The binder covers an exposed strand of a Bacillota ferrous iron transporter FeoA-like domain-containing protein, together with a hydrophobic patch on a neighbouring helix. All structures and effects on binding are computed from modelled interfaces, not measured.

Target sequence: MIGKRKNKNSKKSADSIYYAKDDFQYVITSAPELGILKSLGIVKNAIVRKKMTHRMGGPVLLMVESSEIAVGKDIAEKIMVRG

Starting sequence of the 87-residue minibinder: DLFKYAKNNSVLAIQRDKKMGTATVLIQDKKLKKPYVIIGMSDKDAKEIVKIAKKEGAKKGAKEAMKEFGFDVDNLDDNIVFVYEEN

Co-folded model of the target and the binder:
């Protein structure tokens, strides 16, 4: 991998919210088309704050507007962000 | 839609999503400032929470779900209604 020549910060948050840095705010670039995610505002272009991944293999805790939401690993790995 | 259950103050509602094989959990309690939502709880974890709720009561089921998902809540109502649904 030759990522060091590129050295662009926009790519280090290209992975899912699951692997993103804790205690940081992100913009969602894609998310599974699930009714519950849509109802909670977890959709493309939404602004979310990741509090933490609870533990290895555990859920991600998110703040979306005024709601605190835990998202299981399988779903969180499919929520893509940039920060 | 789990949010239809939140209007009566205190509920542990679990809705299984058959298409995804996961569960969504809503915990609403009049002692909480806002509801807590768990999305994508594994089938294994969901079955455990349902088992606890049925055997030991919805309050204990809710506490276990919150603990497993990293929510720090220590003060729940004694009268939590348990709802289980598949969609």
């Amino acid at each position: 991998m030759i990522g060091k020549r590129k050295n662009k910060n926009s790519k280090k948050s290209a992975d899912s919210i699951y692997y993103a840095k804790d205690d940081f705010q992100y913009v969602i670039t894609s998310a599974p088309e699930l009714g519950i995610l849509k109802s909670l505002g977890i959709v493309k272009n939404a602004i979310v704050r990741k509090k933490m991944t609870h533990r290895m293999g555990g859920p991600v805790l998110l703040m979306v507007e005024s709601s605190e939401i835990a998202v299981g690993k399988d779903i969180a790995e499919k929520i893509m962000v940039r920060g | 839609d789990l949010f239809k259950y939140a209007k009566n103050n205190s509920v542990l509602a679990i809705q299984r999503d058959k298409k995804m094989g996961t569960a969504t959990v809503l915990i609403q309690d009049k002692k909480l400032k806002k509801p807590y939502v768990i999305i994508g709880m594994s089938d294994k974890d969901a079955k455990e929470i349902v088992k606890i709720a049925k055997k030991e009561g919805a309050k204990k089921g809710a506490k276990e779900a919150m603990k497993e998902f990293g929510f720090d809540v220590d003060n729940l109502d004694d009268n939590i209604v348990f709802v289980y649904e598949e969609n």

In the starting model, the binder's third strand pairs with the target through backbone hydrogen bonds from Val37 and Ile39 to target Ala70 and Gly72. These two binder side chains, with Phe3 and Thr24, cover a patch formed by target Ile36, Leu37, Leu40 and Ile69. Binder Phe69 and Phe71 cover a second area around target Pro59, Leu61 and Ala70. Each variant is compared with its parent, the best design up to that point.

G40T adds a side chain to the binder's third strand, where Gly40 only grazes target Gly72 and Ile75. Predicted affinity falls, and the parent is kept. The variant has no reliable modelled pose, so its contacts are unknown; there may be too little room here for a branched residue.

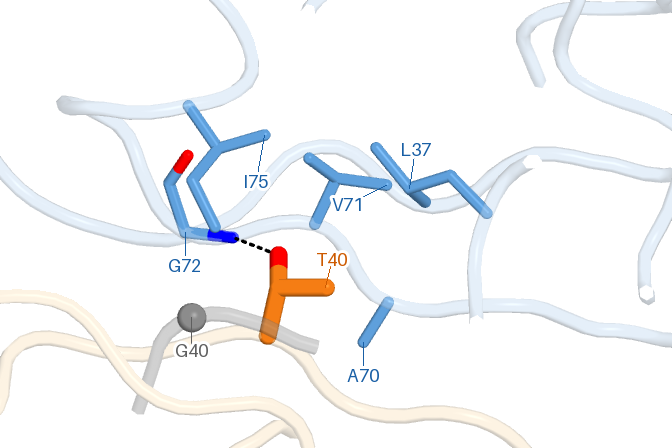
G40T beside target Val71, Gly72 and Ile75, with the old residue in gray, the new one in orange and target residues in blue. Dashes in these pictures mark polar contacts in a single prediction; the description keeps to bonds found in a majority of the models.

P35N replaces a proline, earlier in the same strand, that makes only light contact with target Glu68. The modelled interface improves, and this variant becomes the parent. Asn35 forms a backbone hydrogen bond with target Glu68. Proline lacks an amide hydrogen and restricts the backbone, so removing it probably lets the strand pairing extend.

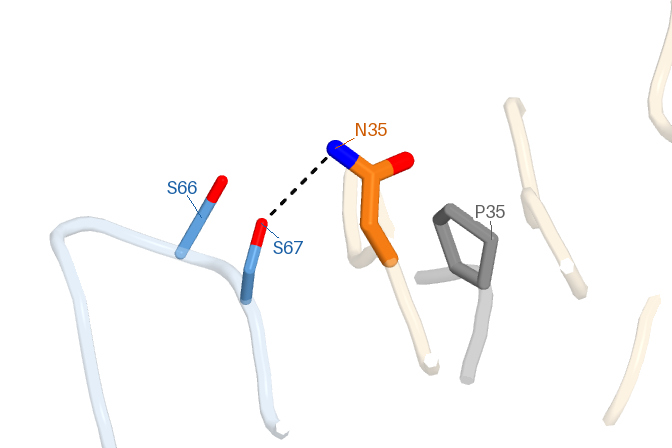
P35N with target Ser66 and Ser67.

F71Y+D72T alters a binder loop in which Phe71 rests against target Leu61, Glu68, Ile69 and Ala70, while Asp72 has no consistent contact. The variant ranks higher, and both changes are carried forward. Tyr71 exchanges that packing for a hydrogen bond to target Glu68, and Thr72 remains unengaged. The new bond may help, as may removing a negative charge near the glutamate, but the two effects cannot be separated.

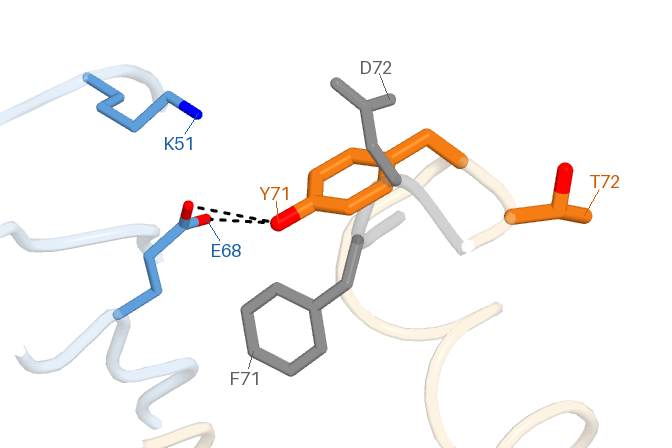
F71Y+D72T near target Lys51 and Glu68, with the old binder superimposed on the new pose.

N35I+V37P changes two residues of the pairing strand. In the parent, Asn35 makes backbone hydrogen bonds with target Ser66 and Glu68 and also bonds to Ser67; Val37 pairs with target Glu68 and Ala70 and contacts Ile36, Leu40 and Ile69. Predicted affinity falls sharply. No dependable pose emerges. Proline cannot donate a backbone hydrogen bond and plausibly interrupts the pairing, although Ile35 may contribute.

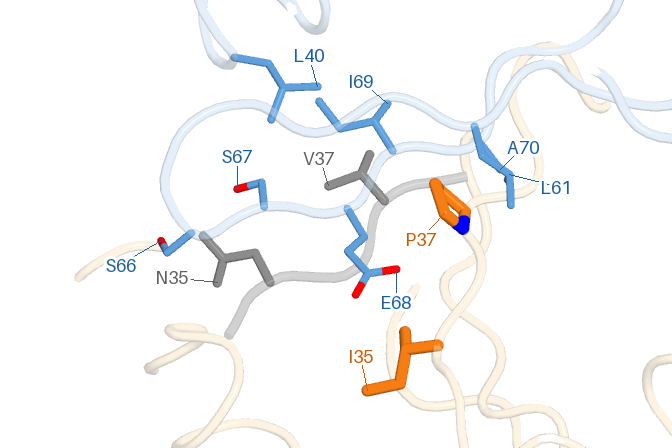
N35I+V37P laid onto the parent's pose, beside target Leu40 and Ser66 through Ala70.

T24L enlarges a residue of the binder's second strand that lies against target Ile36. The variant is predicted to bind worse. Leu24 still reaches that isoleucine, but binder Val37 no longer does, Phe3 leaves target Ser39, and Lys34 loses a salt bridge with target Glu68. The extra bulk seems to disturb the surrounding fit.

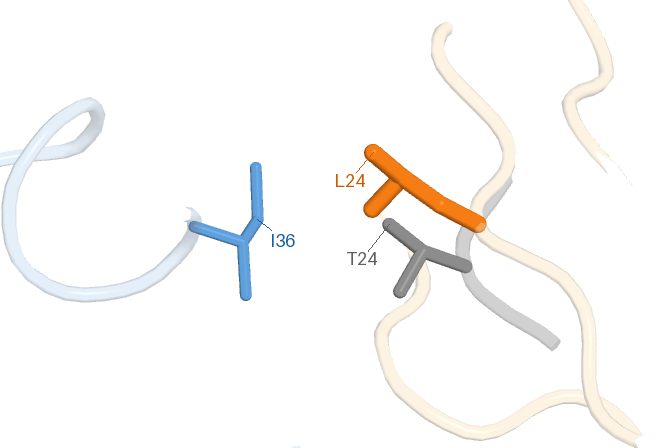
T24L next to target Ile36.

G61A+F69Y modifies the binder's third helix, where Gly61 has no steady partner on the target and Phe69 contacts target Leu61, Glu68, Ile69 and Ala70. The modelled interface deteriorates markedly. Tyr69 lies against target Pro59 and Ala70, and binder Tyr71 loses its hydrogen bond. A hydroxyl may suit this largely nonpolar spot poorly, though Ala61 could also act through the binder's fold.

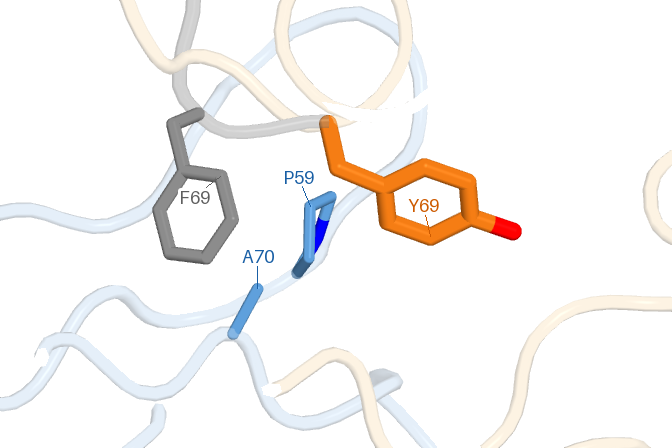
F69Y with target Pro59 and Ala70, the old binder overlaid on the new pose.

T24Y+I38V replaces binder Thr24, which touches target Ile36, and shortens binder Ile38, which touches target Ala70. The variant ranks far lower and cannot be placed on the target with confidence. Crowding by Tyr24 would agree with the leucine result, but reduced packing at position 38 is also possible.

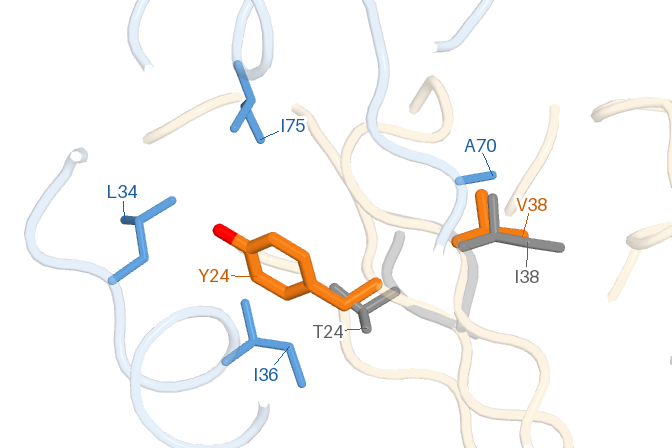
T24Y+I38V among target Leu34, Ile36, Ala70 and Ile75.

V37H puts a polar ring in place of the binder valine that meets target Ile36, Leu40 and Ile69. Predicted affinity drops steeply. His37 still contacts target Leu40 and Ile69 and pairs with Ala70, but its backbone bond to target Glu68 is gone, and binder Phe3 loses its hold on the target helix. A compact aliphatic residue probably fits this hydrophobic patch with less strain on the pairing.

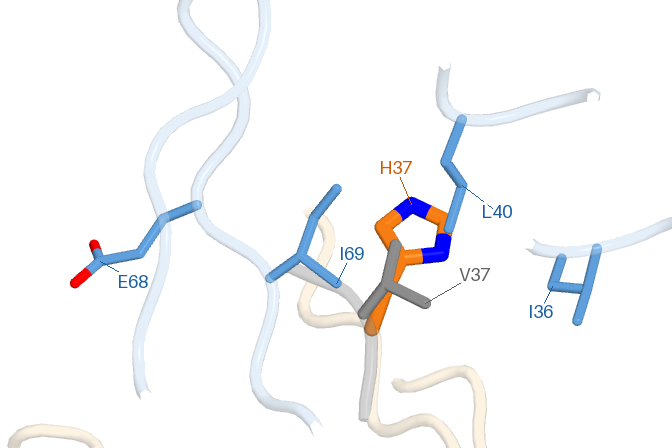
V37H with target Ile36, Leu40, Glu68 and Ile69.

Y71L removes the binder loop tyrosine that hydrogen-bonds to target Glu68. Predicted affinity rises substantially, making this variant the parent. Leu71 nestles against target Glu68, Ile69 and Ala70, and binder Thr72 now bonds to that glutamate through both backbone and side chain. The smaller hydrophobic residue appears to let the loop settle so that packing and hydrogen bonding coexist.

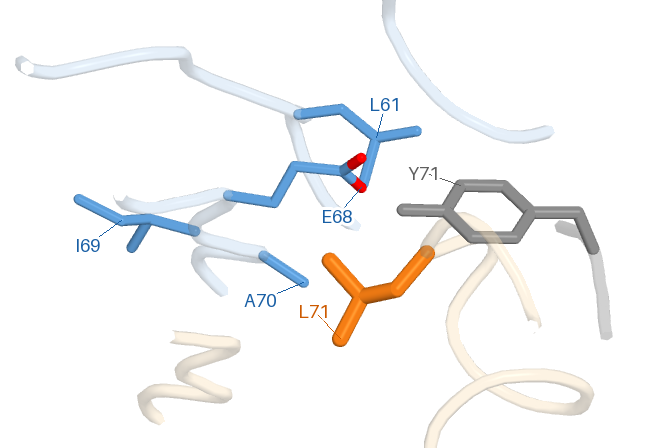
Y71L with target Leu61, Glu68, Ile69 and Ala70, the old binder superimposed on the new pose.

N35L+V37Y exchanges binder Asn35, bonded along target Ser66 to Glu68, and binder Val37, seated on target Leu40 and Ile69. The variant is predicted to bind much worse. Tyr37 keeps the valine's contacts and also reaches target Ser67, whereas Leu35 only brushes target Glu68, and the binder's Lys34 salt bridge disappears. Loss of the asparagine's bonds is a likely cause, though the bulky tyrosine may share responsibility.

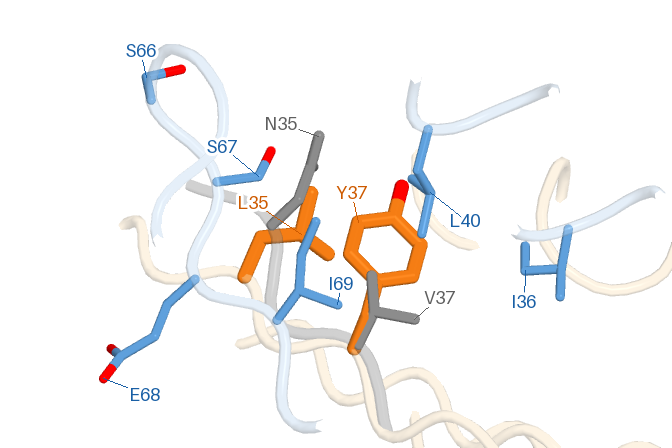
N35L+V37Y beside target Leu40 and Ser66 through Ile69.

D1K+E68I changes two acidic binder residues: Asp1, which skims target Ser39, and the binder's own Glu68, in the third helix, which skims target His54. The variant ranks much lower. Lys1 stays marginal, Ile68 makes no steady contact, and binder Leu71 loses target Ile69. These small shifts do not explain so large an effect.

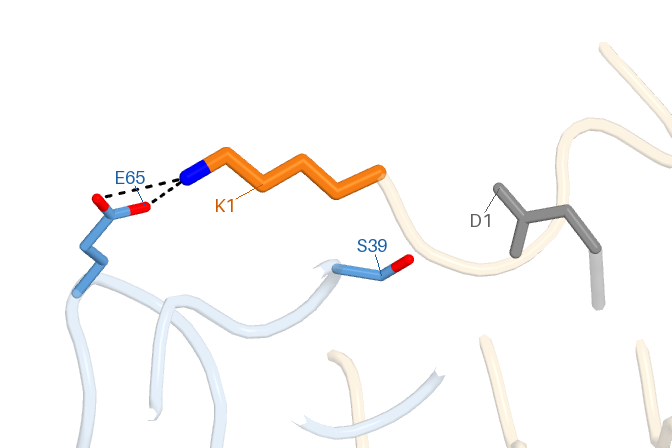
D1K near target Ser39 and Glu65, with the old binder laid onto the new pose.

T72K replaces the binder loop threonine whose backbone and hydroxyl both bond to target Glu68. The modelled interface deteriorates. Lys72 retains only the backbone bond and forms no salt bridge, while binder Leu71 slips off target Ile69. An opposite charge apparently cannot substitute for a short, well-placed hydrogen bond donor.

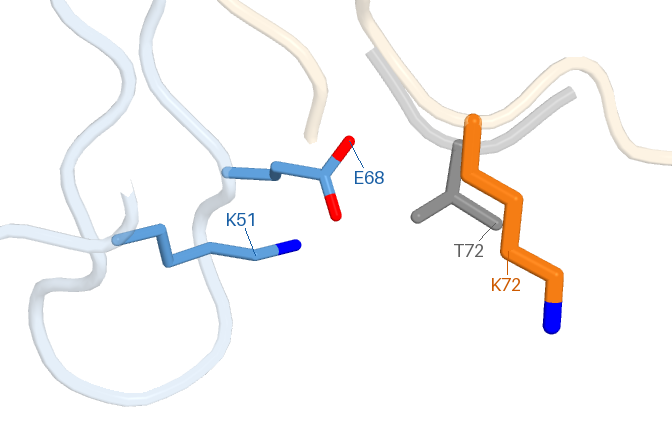
T72K with target Lys51 and Glu68.

T72H substitutes an imidazole ring for the same threonine, the partner of target Glu68. Predicted affinity falls a long way. His72 scarcely meets the glutamate, both hydrogen bonds vanish, and binder Leu71 again loses target Ile69. Losing the backbone bond as well may be why histidine costs more than lysine.

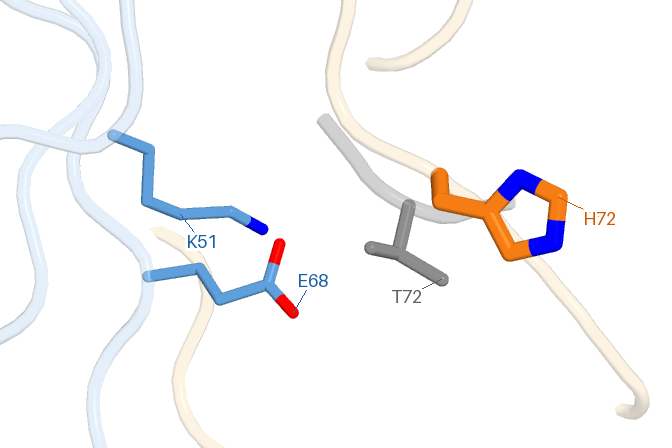
T72H beside target Lys51 and Glu68.

F3S+V37T makes two binder residues polar: Phe3, in the first helix, which leans on target Ser39 and Leu40, and Val37, which contacts target Leu40 and Ile69. The variant is predicted to bind far worse. Ser3 has no lasting contact, while Thr37 preserves the valine's packing and pairing; binder Lys34 loses its salt bridge and Asn35 its bond to target Ser66. Poorer hydrophobic cover of target Leu40 is a plausible reason, and both changes could contribute.

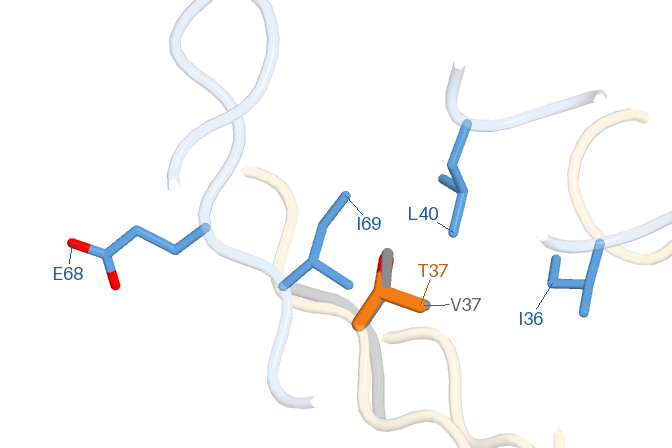
V37T with target Ile36, Leu40, Glu68 and Ile69.

N35K+T72K places lysines at binder Asn35, which bonds to target Ser66, Ser67 and Glu68, and binder Thr72, which bonds to that same glutamate. The modelled interface deteriorates severely. Lys35 keeps a hydrogen bond to target Ser67 but no backbone pairing, Lys72 hardly reaches the glutamate, and the binder's Lys34 salt bridge is lost. The penalty exceeds that of T72K alone, suggesting that Asn35 matters in its own right.

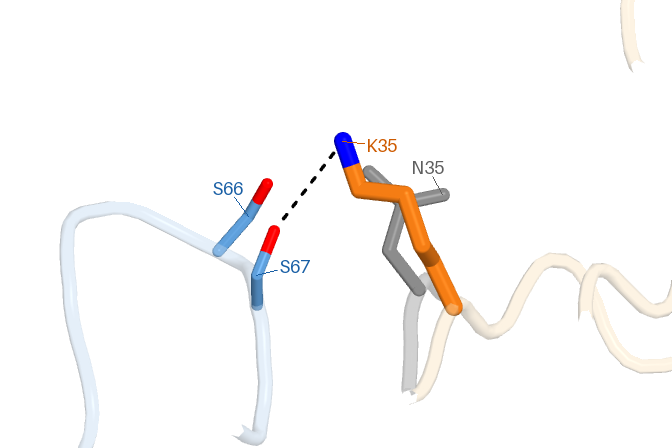
N35K next to target Ser66 and Ser67.

K34M removes the charge from the binder's third-strand lysine, which forms a salt bridge with target Glu68. The variant ranks far lower. Met34 finds no stable contact, and binder Thr72 also loses both bonds to the glutamate. Since methionine is of similar length, the charged group is probably what counts, perhaps by holding the glutamate where the loop can reach it.

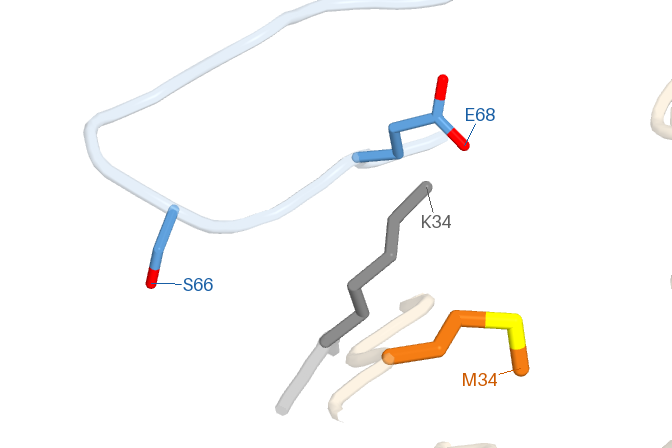
K34M with target Ser66 and Glu68.

T72S+N87D trims a methyl group from binder Thr72, bonded to target Glu68, and alters the binder's terminal Asn87, which has no regular target contact. Predicted affinity falls sharply. Despite keeping a hydroxyl, Ser72 only grazes the glutamate, and binder Leu71 loses target Ile69. Threonine's branching may orient the hydroxyl and loop, although an effect of Asp87 is not excluded.

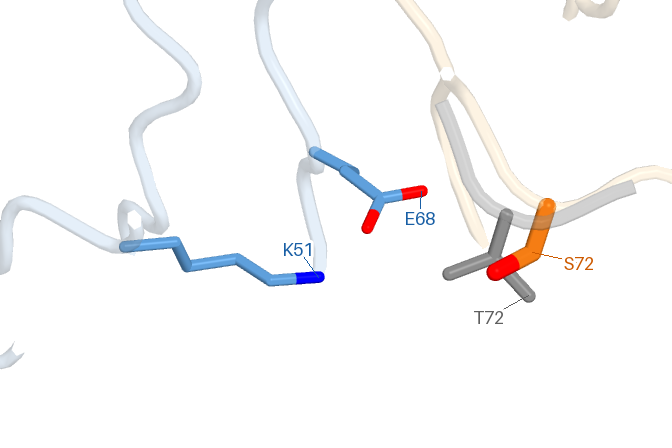
T72S near target Lys51 and Glu68.

F69L shrinks a third-helix binder residue that, in this parent, lightly touches target His54, Pro59, Leu61 and Ala70. The variant is predicted to bind much worse. Leu69 packs against target Leu61 and Ala70, but binder Leu71 loses its contacts with target Glu68, Ile69 and Ala70. The phenyl ring may therefore matter mainly as a support for the adjacent loop.

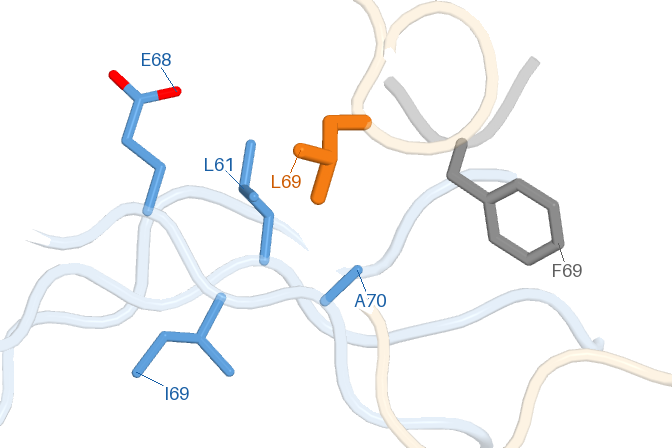
F69L with target Leu61, Glu68, Ile69 and Ala70, the old binder overlaid on the new pose.

I39K introduces a charge where binder Ile39 sits among target Ile36, Ile69 and Val71 and pairs with the backbone of target Ala70 and Gly72. The variant ranks far lower, and the parent is retained. No trustworthy pose is obtained; the likely obstacle is burying a charged amine in a hydrophobic patch.

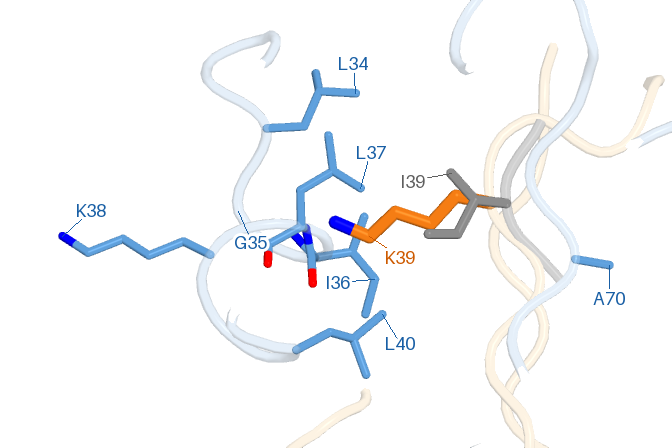
I39K laid onto the parent's pose, near target Ile36, Leu37, Leu40 and Ala70.

The best design overall is the one produced by Y71L, which differs from the start by P35N+F71L+D72T. It ranks far higher than the starting design, and its interface is modelled with confidence.

Final sequence: DLFKYAKNNSVLAIQRDKKMGTATVLIQDKKLKKNYVIIGMSDKDAKEIVKIAKKEGAKKGAKEAMKEFGLTVDNLDDNIVFVYEEN

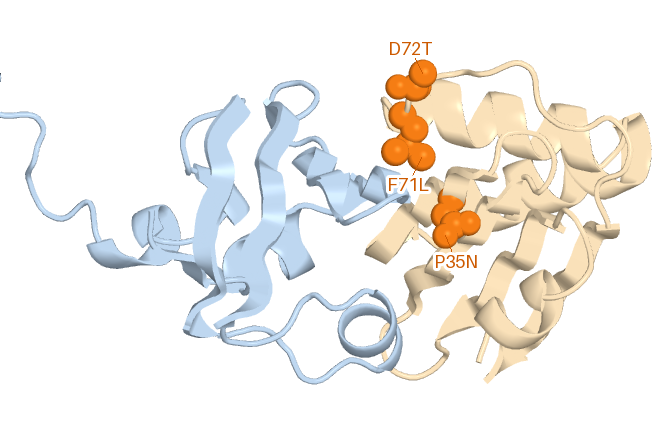
The whole final complex, with the target in pale blue, the binder in pale orange and side chains that differ from the start as orange spheres.

The predictions favor a binder that pairs a strand with the target from Ser66 to Gly72, through binder positions 35, 37 and 39. Asparagine suits position 35, where it also bonds to target Ser67. Positions 37 and 39 call for branched aliphatic residues, valine and isoleucine, which join Phe3 and a small Thr24 in covering target Ile36, Leu40 and Ile69. Target Glu68 is the polar focus, best met by a positive Lys34 and the hydrogen bonds of Thr72, with binder Tyr36 alongside. Leucine is preferred at binder position 71, apparently supported by Phe69.

The same predictions argue against proline in the pairing strand, added bulk at binder positions 24, 37 and 40, polar or charged residues facing the hydrophobic patch, and loss of the charge at position 34. Every tested replacement of binder Phe69 or Thr72, alone or paired with another change, also ranks lower, so even conservative changes there should be judged by whether the neighbouring contacts survive.